The starting design was a nanobody that lay against a largely helical carrier domain-containing protein from bacteria.

Target: MNDEAILERLQEIMADVFDEDDLVVTRDTTAEDVEEWDSLSHIRLMVAIEREFNVKFTNAEIESLESVGDLVDKLKAKTS

Starting design: QVQLVESGGGLVQAGGSLRLSCAASGSISSINAMGWYRQAPGKQRDFLAVINSGGSTDYADSVKGRFTISRDNAKNTAYLQMNSLKVEDTAVYYCAAVVGSNVWREYWGQGTQVTVSS

The predicted pose of the binder on its target:
Amino acid sequence: MNDEAILERLQEIMADVFDEDDLVVTRDTTAEDVEEWDSLSHIRLMVAIEREFNVKFTNAEIESLESVGDLVDKLKAKTS
Amino acid sequence: QVQLVESGGGLVQAGGSLRLSCAASGSISSINAMGWYRQAPGKQRDFLAVINSGGSTDYADSVKGRFTISRDNAKNTAYLQMNSLKVEDTAVYYCAAVVGSNVWREYWGQGTQVTVSS
Repeated sequence: MNDEAILERLQEIMADVFDEDDLVVTRDTTAEDVEEWDSLSHIRLMVAIEREFNVKFTNAEIESLESVGDLVDKLKAKTS
Repeated sequence: QVQLVESGGGLVQAGGSLRLSCAASGSISSINAMGWYRQAPGKQRDFLAVINSGGSTDYADSVKGRFTISRDNAKNTAYLQMNSLKVEDTAVYYCAAVVGSNVWREYWGQGTQVTVSS
């Protein structure tokens, strides 16, 4: 998948997990930018991402992420 | 740096109960959330339950009323009480934790097998 397709799919997953239909994210979006994105919803989010992309993250990979853009890049690497 | 170890899995008859534990160790400032998911062979990953440091919980619809998540903050441990177990609950059960305020400091365990026989 290309970066734009991955970002669109992530936005759909996040909107569902956060119960926020109007959610818009960019590569620069961080958890601090989204009120509904906290430690509890993050666990739900990462499970949903692994399910929907059929990928598995290592602990080191998760620890390296700081933004939606980092997540897009990691997903691109794992799904190409 | 942080390790999660699941325990309490095993073989149980349908209708039975099992309690899973997930203990966190290592460089831990605080554990802001802990949760559980499972995966059966050939199936997609299923979210089950999550609990934050204040005791707020969320559950997948498929397990509401049968599974209960809890935690012991002093031991950095989460528990999953599973009642009324069914054959379809057979899976590897994994735990997760978010350490500190940075949500990206999330860690996953290696899993514990639960097998429900009829």

All structures and changes in binding described here came from computer prediction, with nothing measured at the bench. Residues are numbered sequentially along each chain, not by an antibody scheme.

The binder used both its loops and its framework. CDR1 and CDR2 met the target's Ser39, Leu40, Ile43 and Arg44, while CDR3 reached across the target's His42 and Met46 to the stretch from Asn59 to Glu66. In the framework, Arg45 and Asp46 formed salt bridges with the target's Glu50 and Arg51, respectively. Each edit was made on the best design so far, the incumbent, and compared with it.

The first design carried G35L, at a CDR1 glycine that only grazed the target's Ile43. The edit was expected to reduce affinity. No reliable pose emerged, perhaps because a leucine needed room that glycine, with no side chain, did not.

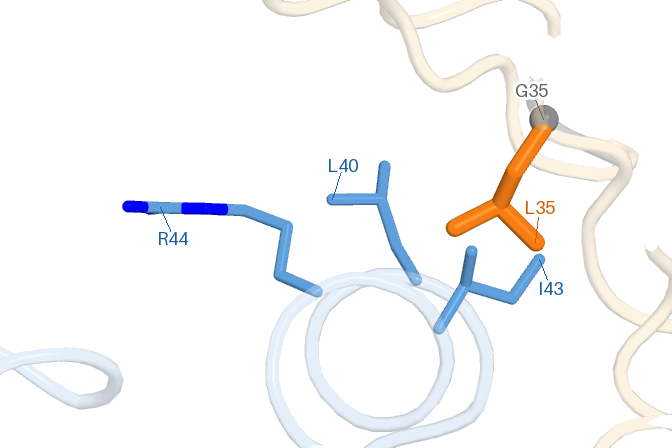
G35L laid onto the earlier design's pose near target Leu40, Ile43 and Arg44, with the old residue in gray, the new one in orange and the target's residues in blue. Dashes in these pictures mark polar contacts in a single prediction; the discussion ignores those that don't recur across predictions.

In CDR2, D58N replaced an aspartate that formed a salt bridge with the target's Arg44. Predicted affinity was essentially unchanged, and the incumbent stayed. The neutral Asn58 hardly reached Arg44. Elsewhere, the binder's Ala33 gained contact with target Leu40, and its Asn32 lost a backbone hydrogen bond to target Ser39. The salt bridge appeared dispensable.

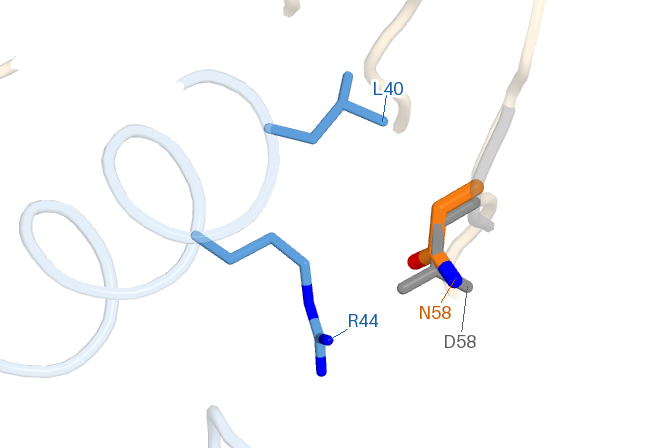
D58N beside target Leu40 and Arg44.

W104R changed the CDR3 tryptophan that rested against the target's Trp37, His42, Leu65 and Glu66. This design was expected to be a far weaker binder, and it could not be placed with confidence. A flexible, charged arginine was probably a poor substitute for a broad ring on this partly aromatic, partly aliphatic patch.

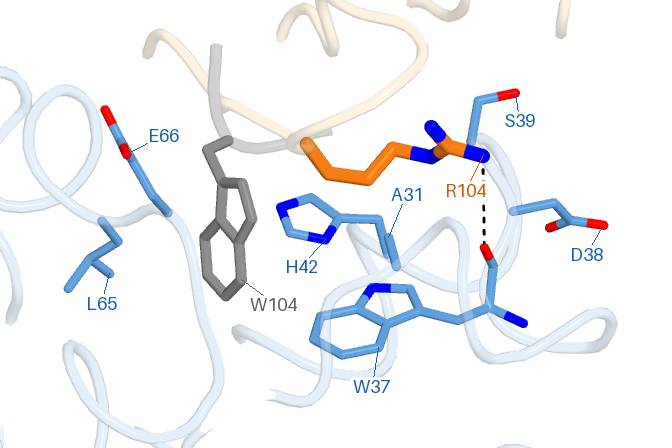
W104R with target residues including Trp37, His42, Leu65 and Glu66.

Next door, Val103 touched the target's Asp38 and His42 and made a backbone hydrogen bond to the latter. Lengthening it with V103L left the predicted stability of the complex about the same, so the edit was not kept. Leucine preserved those contacts and also reached target Ala31, Trp37 and Ser39, while the binder's Asn32 changed how it bonded to Ser39. Touching more of the target brought no evident benefit.

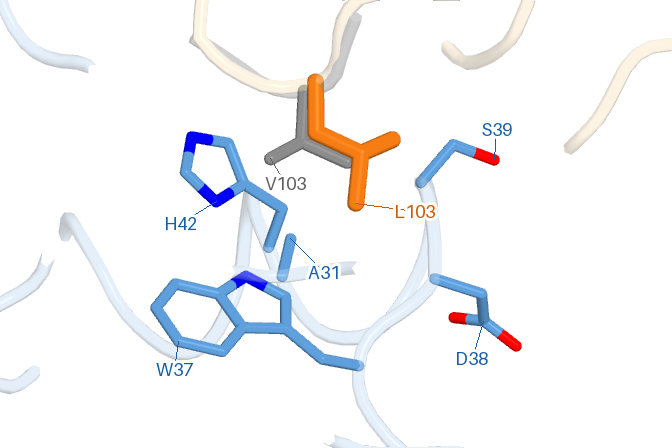
V103L among target Ala31, Trp37, Asp38, Ser39 and His42.

G35P returned to the glycine at the fringe of target Ile43. It was predicted to destabilize the complex, and the binding pose was uncertain. Proline restricts the backbone and removes its amide hydrogen. Together with the leucine result, this suggested that the position needed glycine's small size or its backbone freedom.

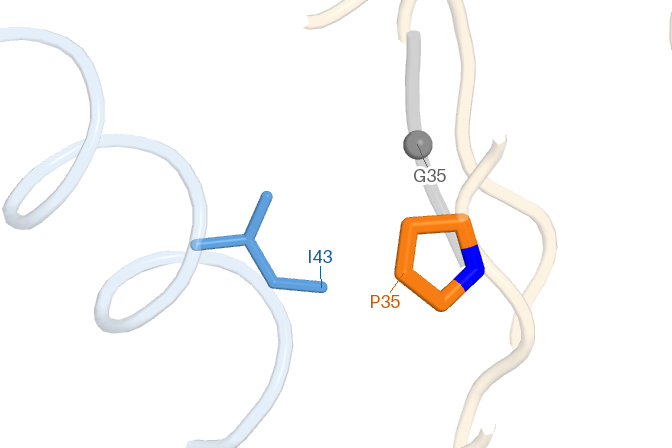
G35P near target Ile43.

Another CDR1 edit, A33F, put an aromatic ring where alanine had sat against the target's Ser39. A large drop in affinity was expected. The prediction settled on no trustworthy arrangement, plausibly because a space suited to a methyl group could not hold the ring.

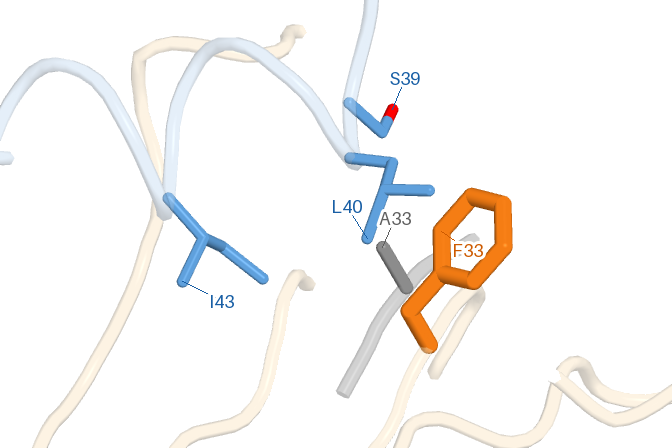
A33F beside target Ser39, Leu40 and Ile43.

Ser56 in CDR2 just brushed the target's Leu40, and S56I made it hydrophobic. The edit was expected to enhance affinity, and this design became the incumbent. Ile56 still made only marginal contact with Leu40. A nonpolar neighbor may have suited that leucine better than a hydroxyl did, but the contacts offered no clear explanation.

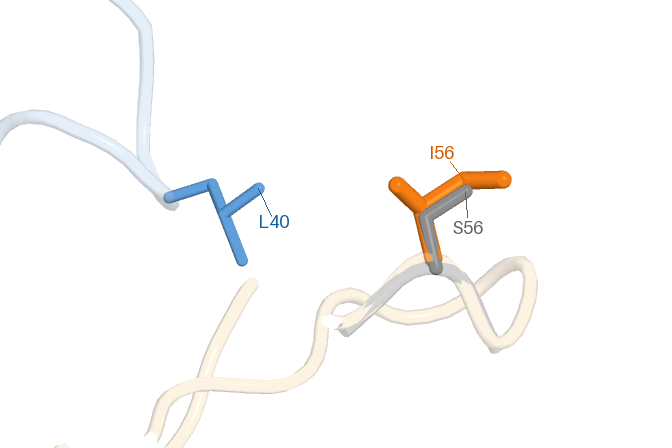
S56I next to target Leu40.

With Ile56 in place, A96F enlarged a CDR3 alanine that lay against the target's Ile43. The result was expected to be a weaker binder. Phe96 still met Ile43, and the binder's Phe47 now did too, but its Val50 lost that contact and its Glu106 lost a hydrogen bond to target His42. Despite some new contacts elsewhere, the added bulk seemed to disturb the fit around Ile43.

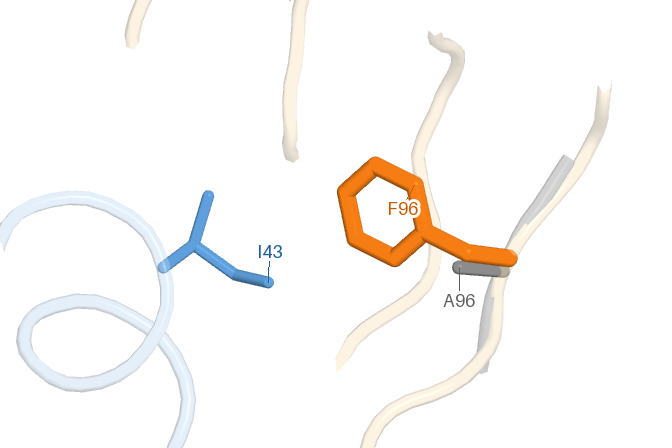
A96F at target Ile43, with the old binder laid onto the new pose.

V50W altered the CDR2 valine nestled against the target's Leu40 and Ile43. It was predicted to destabilize the complex severely, leaving no dependable pose. Tryptophan shares the nonpolar character of that surface, so the likely problem was its size.

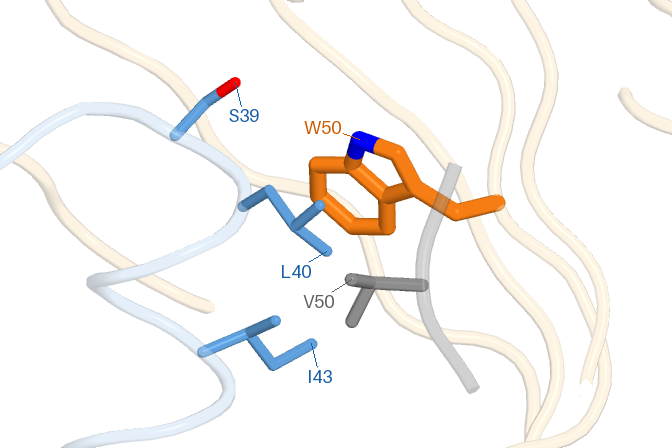
V50W with target Ser39, Leu40 and Ile43.

D58E lengthened the aspartate paired with the target's Arg44 while keeping its charge. No appreciable change in affinity was expected, and the incumbent was retained. Glu58 held the salt bridge and added contact with target Leu40, and the binder's Val50 now touched Arg44. Since neither removing nor extending the charge mattered much, this position looked tolerant.

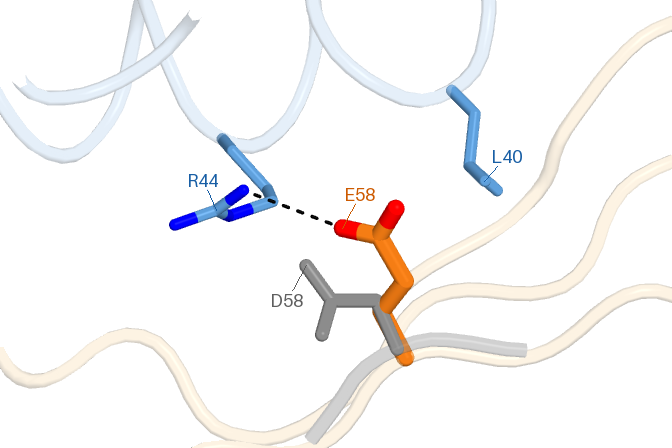
D58E alongside target Leu40 and Arg44.

In CDR3, Tyr107 leaned on the target's Asn59 and Glu63 and hydrogen-bonded to the glutamate. Y107F, which removed its hydroxyl, was expected to bind about as well as the incumbent and was not carried forward. The ring kept its contacts without the hydrogen bond, and the binder's Gln44 gained a bond to the backbone of target Arg51. The hydroxyl apparently contributed little.

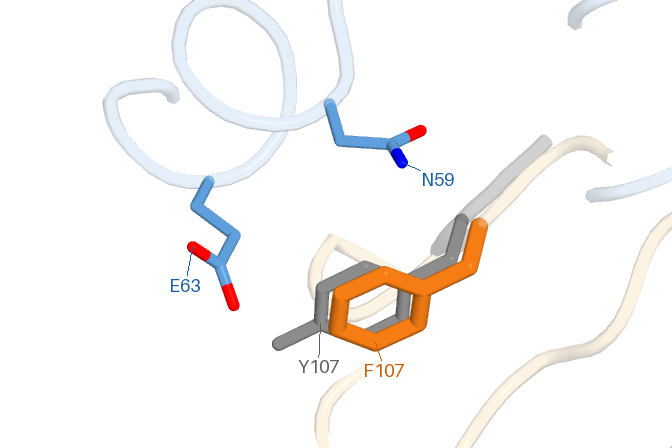
Y107F against target Asn59 and Glu63.

E106Q neutralized a CDR3 glutamate that hydrogen-bonded to the target's His42 and sat against His42, Ile43 and Met46. This design was expected to be a much stronger binder and took over as the incumbent. Gln106 gave up the hydrogen bond and the Ile43 contact, lying instead against His42, Met46 and Ile62. The binder's Trp108 also gained hydrogen bonds to target Glu50 and the backbone of Phe57. Burying a charge among hydrophobic residues is costly, so a neutral amide of similar shape may have let this region seat better.

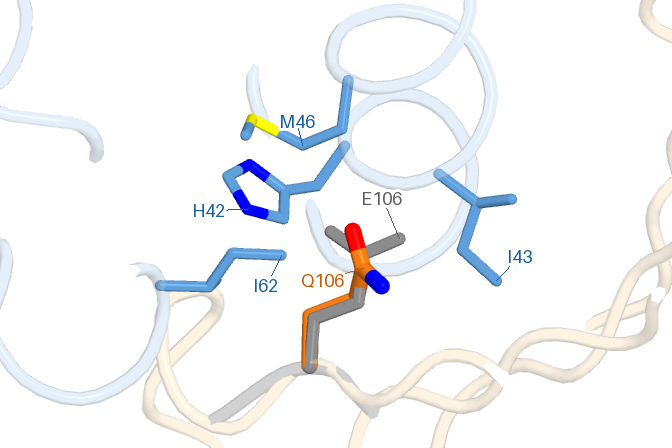
E106Q amid target His42, Ile43, Met46 and Ile62.

On a background now carrying Ile56 and Gln106, V103T gave a hydroxyl to the valine that contacted target Asp38 and His42. The expected effect was reduced affinity. Threonine kept those contacts and the backbone hydrogen bond, and the binder's Trp104 additionally touched target Ser67. The contacts did not account for the decline, though the tolerance of leucine hinted that the site preferred an aliphatic side chain to a polar one.

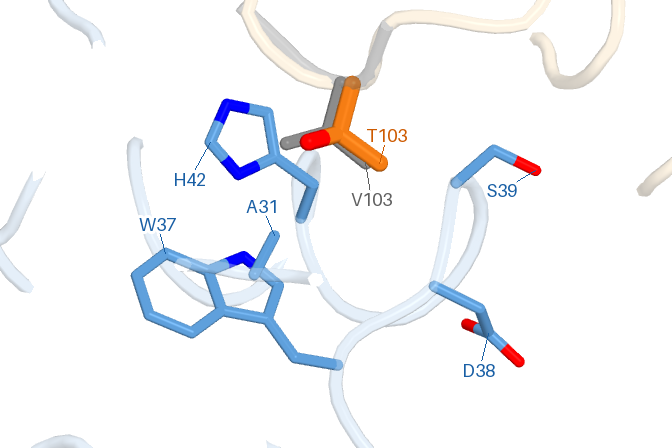
V103T with nearby target residues, including Asp38 and His42.

A96V tried a more modest enlargement of the alanine facing target Ile43. The edit was predicted to destabilize the complex. Val96 still touched Ile43, the binder's Asn52 and Ile56 settled against target Leu40, and Gln106 bonded to target His42, but Trp108 lost its hydrogen bond to target Glu50. As with phenylalanine, extra volume here probably shifted the surrounding interface.

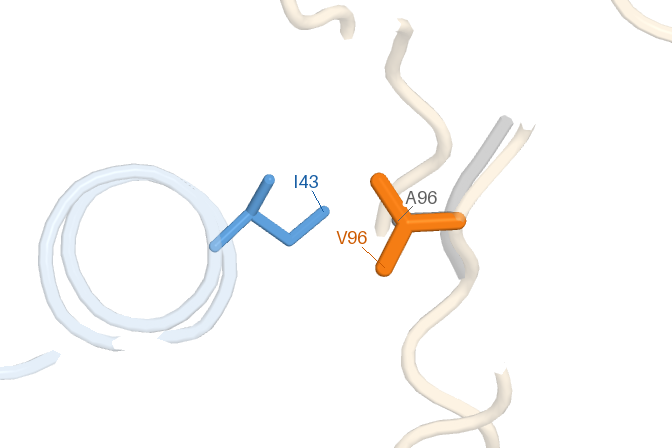
A96V facing target Ile43.

R105D reversed the charge of a CDR3 arginine that formed a salt bridge with the target's Glu63. It was predicted to stabilize the complex, giving a new incumbent. Asp105 sat close to the like-charged Glu63, and the binder's Tyr107 lost both its packing and its hydrogen bond with that residue, while Trp104 gained contact with target Met46. The local charges did not explain the improvement; the loop may have settled more favorably toward the methionine.

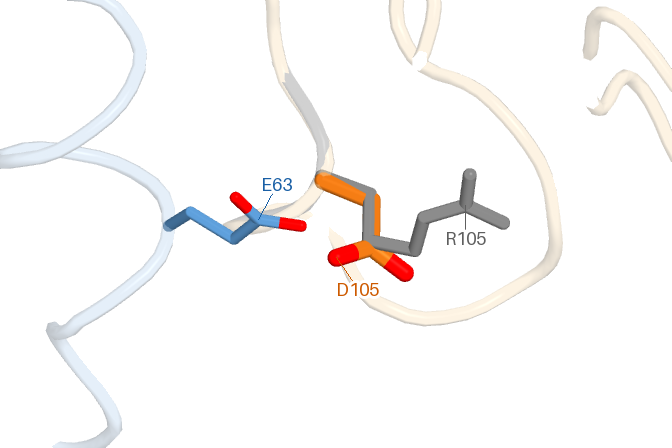
R105D near target Glu63.

D105P then replaced that aspartate, still close to target Glu63, with proline. Affinity was expected to fall sharply, and no convincing pose was found. Since the position had accommodated either charge, proline's constraint on the CDR3 backbone was the likelier cause, possibly displacing the neighboring Trp104 and Gln106.

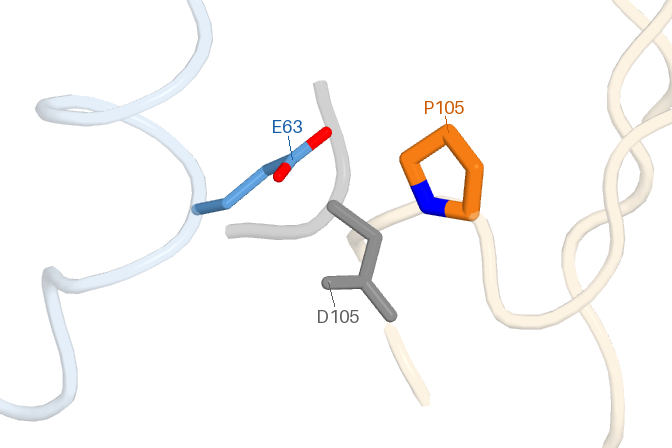
D105P near target Glu63.

V103Y placed tyrosine at the valine that by now touched target Ala31, Asp38 and His42. This design was expected to be a much weaker binder. Tyr103 kept the backbone hydrogen bond and extended to target Trp37 and Ser39. The binder's Tyr107 regained its bond to target Glu63, while Asn32 lost its backbone bond to Ser39. Leucine had reached the same residues without penalty in an earlier design, so the contact pattern alone was no explanation. Tyrosine's bulk or, as with threonine, its hydroxyl may have been unwelcome.

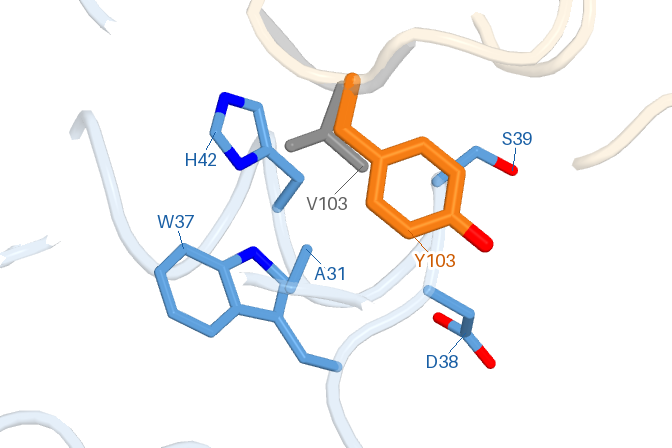
V103Y among target Ala31, Trp37, Asp38, Ser39 and His42.

The best design overall combined S56I, E106Q and R105D. Its interface was modelled with confidence, and it was expected to be a far stronger binder than the starting design.

Final design: QVQLVESGGGLVQAGGSLRLSCAASGSISSINAMGWYRQAPGKQRDFLAVINSGGITDYADSVKGRFTISRDNAKNTAYLQMNSLKVEDTAVYYCAAVVGSNVWDQYWGQGTQVTVSS

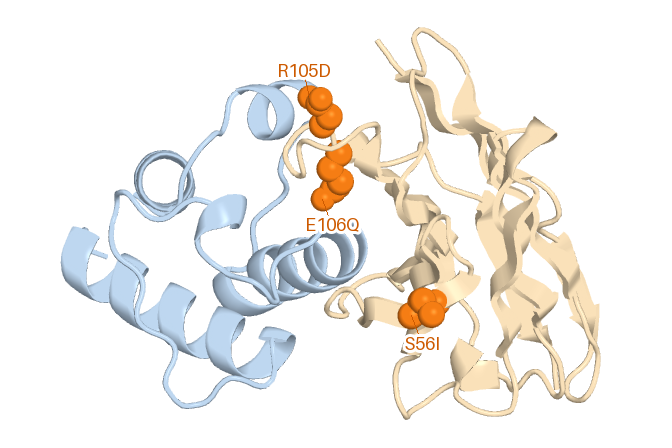
The whole final complex, with the target in pale blue, the binder in pale orange and the side chains that differ from the start as orange spheres.

For this target, the predictions favored a close, mostly nonpolar fit around its Leu40, His42, Ile43 and Met46. On the binder, that meant tryptophan at 104 to cover the patch by target Trp37 and Leu65, neutral glutamine rather than glutamate at 106, and valine or leucine at 103. Isoleucine was preferred to serine at 56 and aspartate to arginine at 105, for less certain reasons. The binder's Trp108 and the framework salt bridges to target Glu50 and Arg51 remained in the final interface, although those binder residues were never edited. Its salt bridge at 58 and hydroxyl at 107 seemed optional.

The predictions argued against enlarging the binder's Ala33, Gly35, Val50 or Ala96, which faced the target's Ser39 to Ile43 stretch. They also disfavored proline at 35 or 105, threonine or tyrosine at 103, and arginine at 104. Small side chains that fitted this helix were favored over larger ones, even where the larger ones added contacts.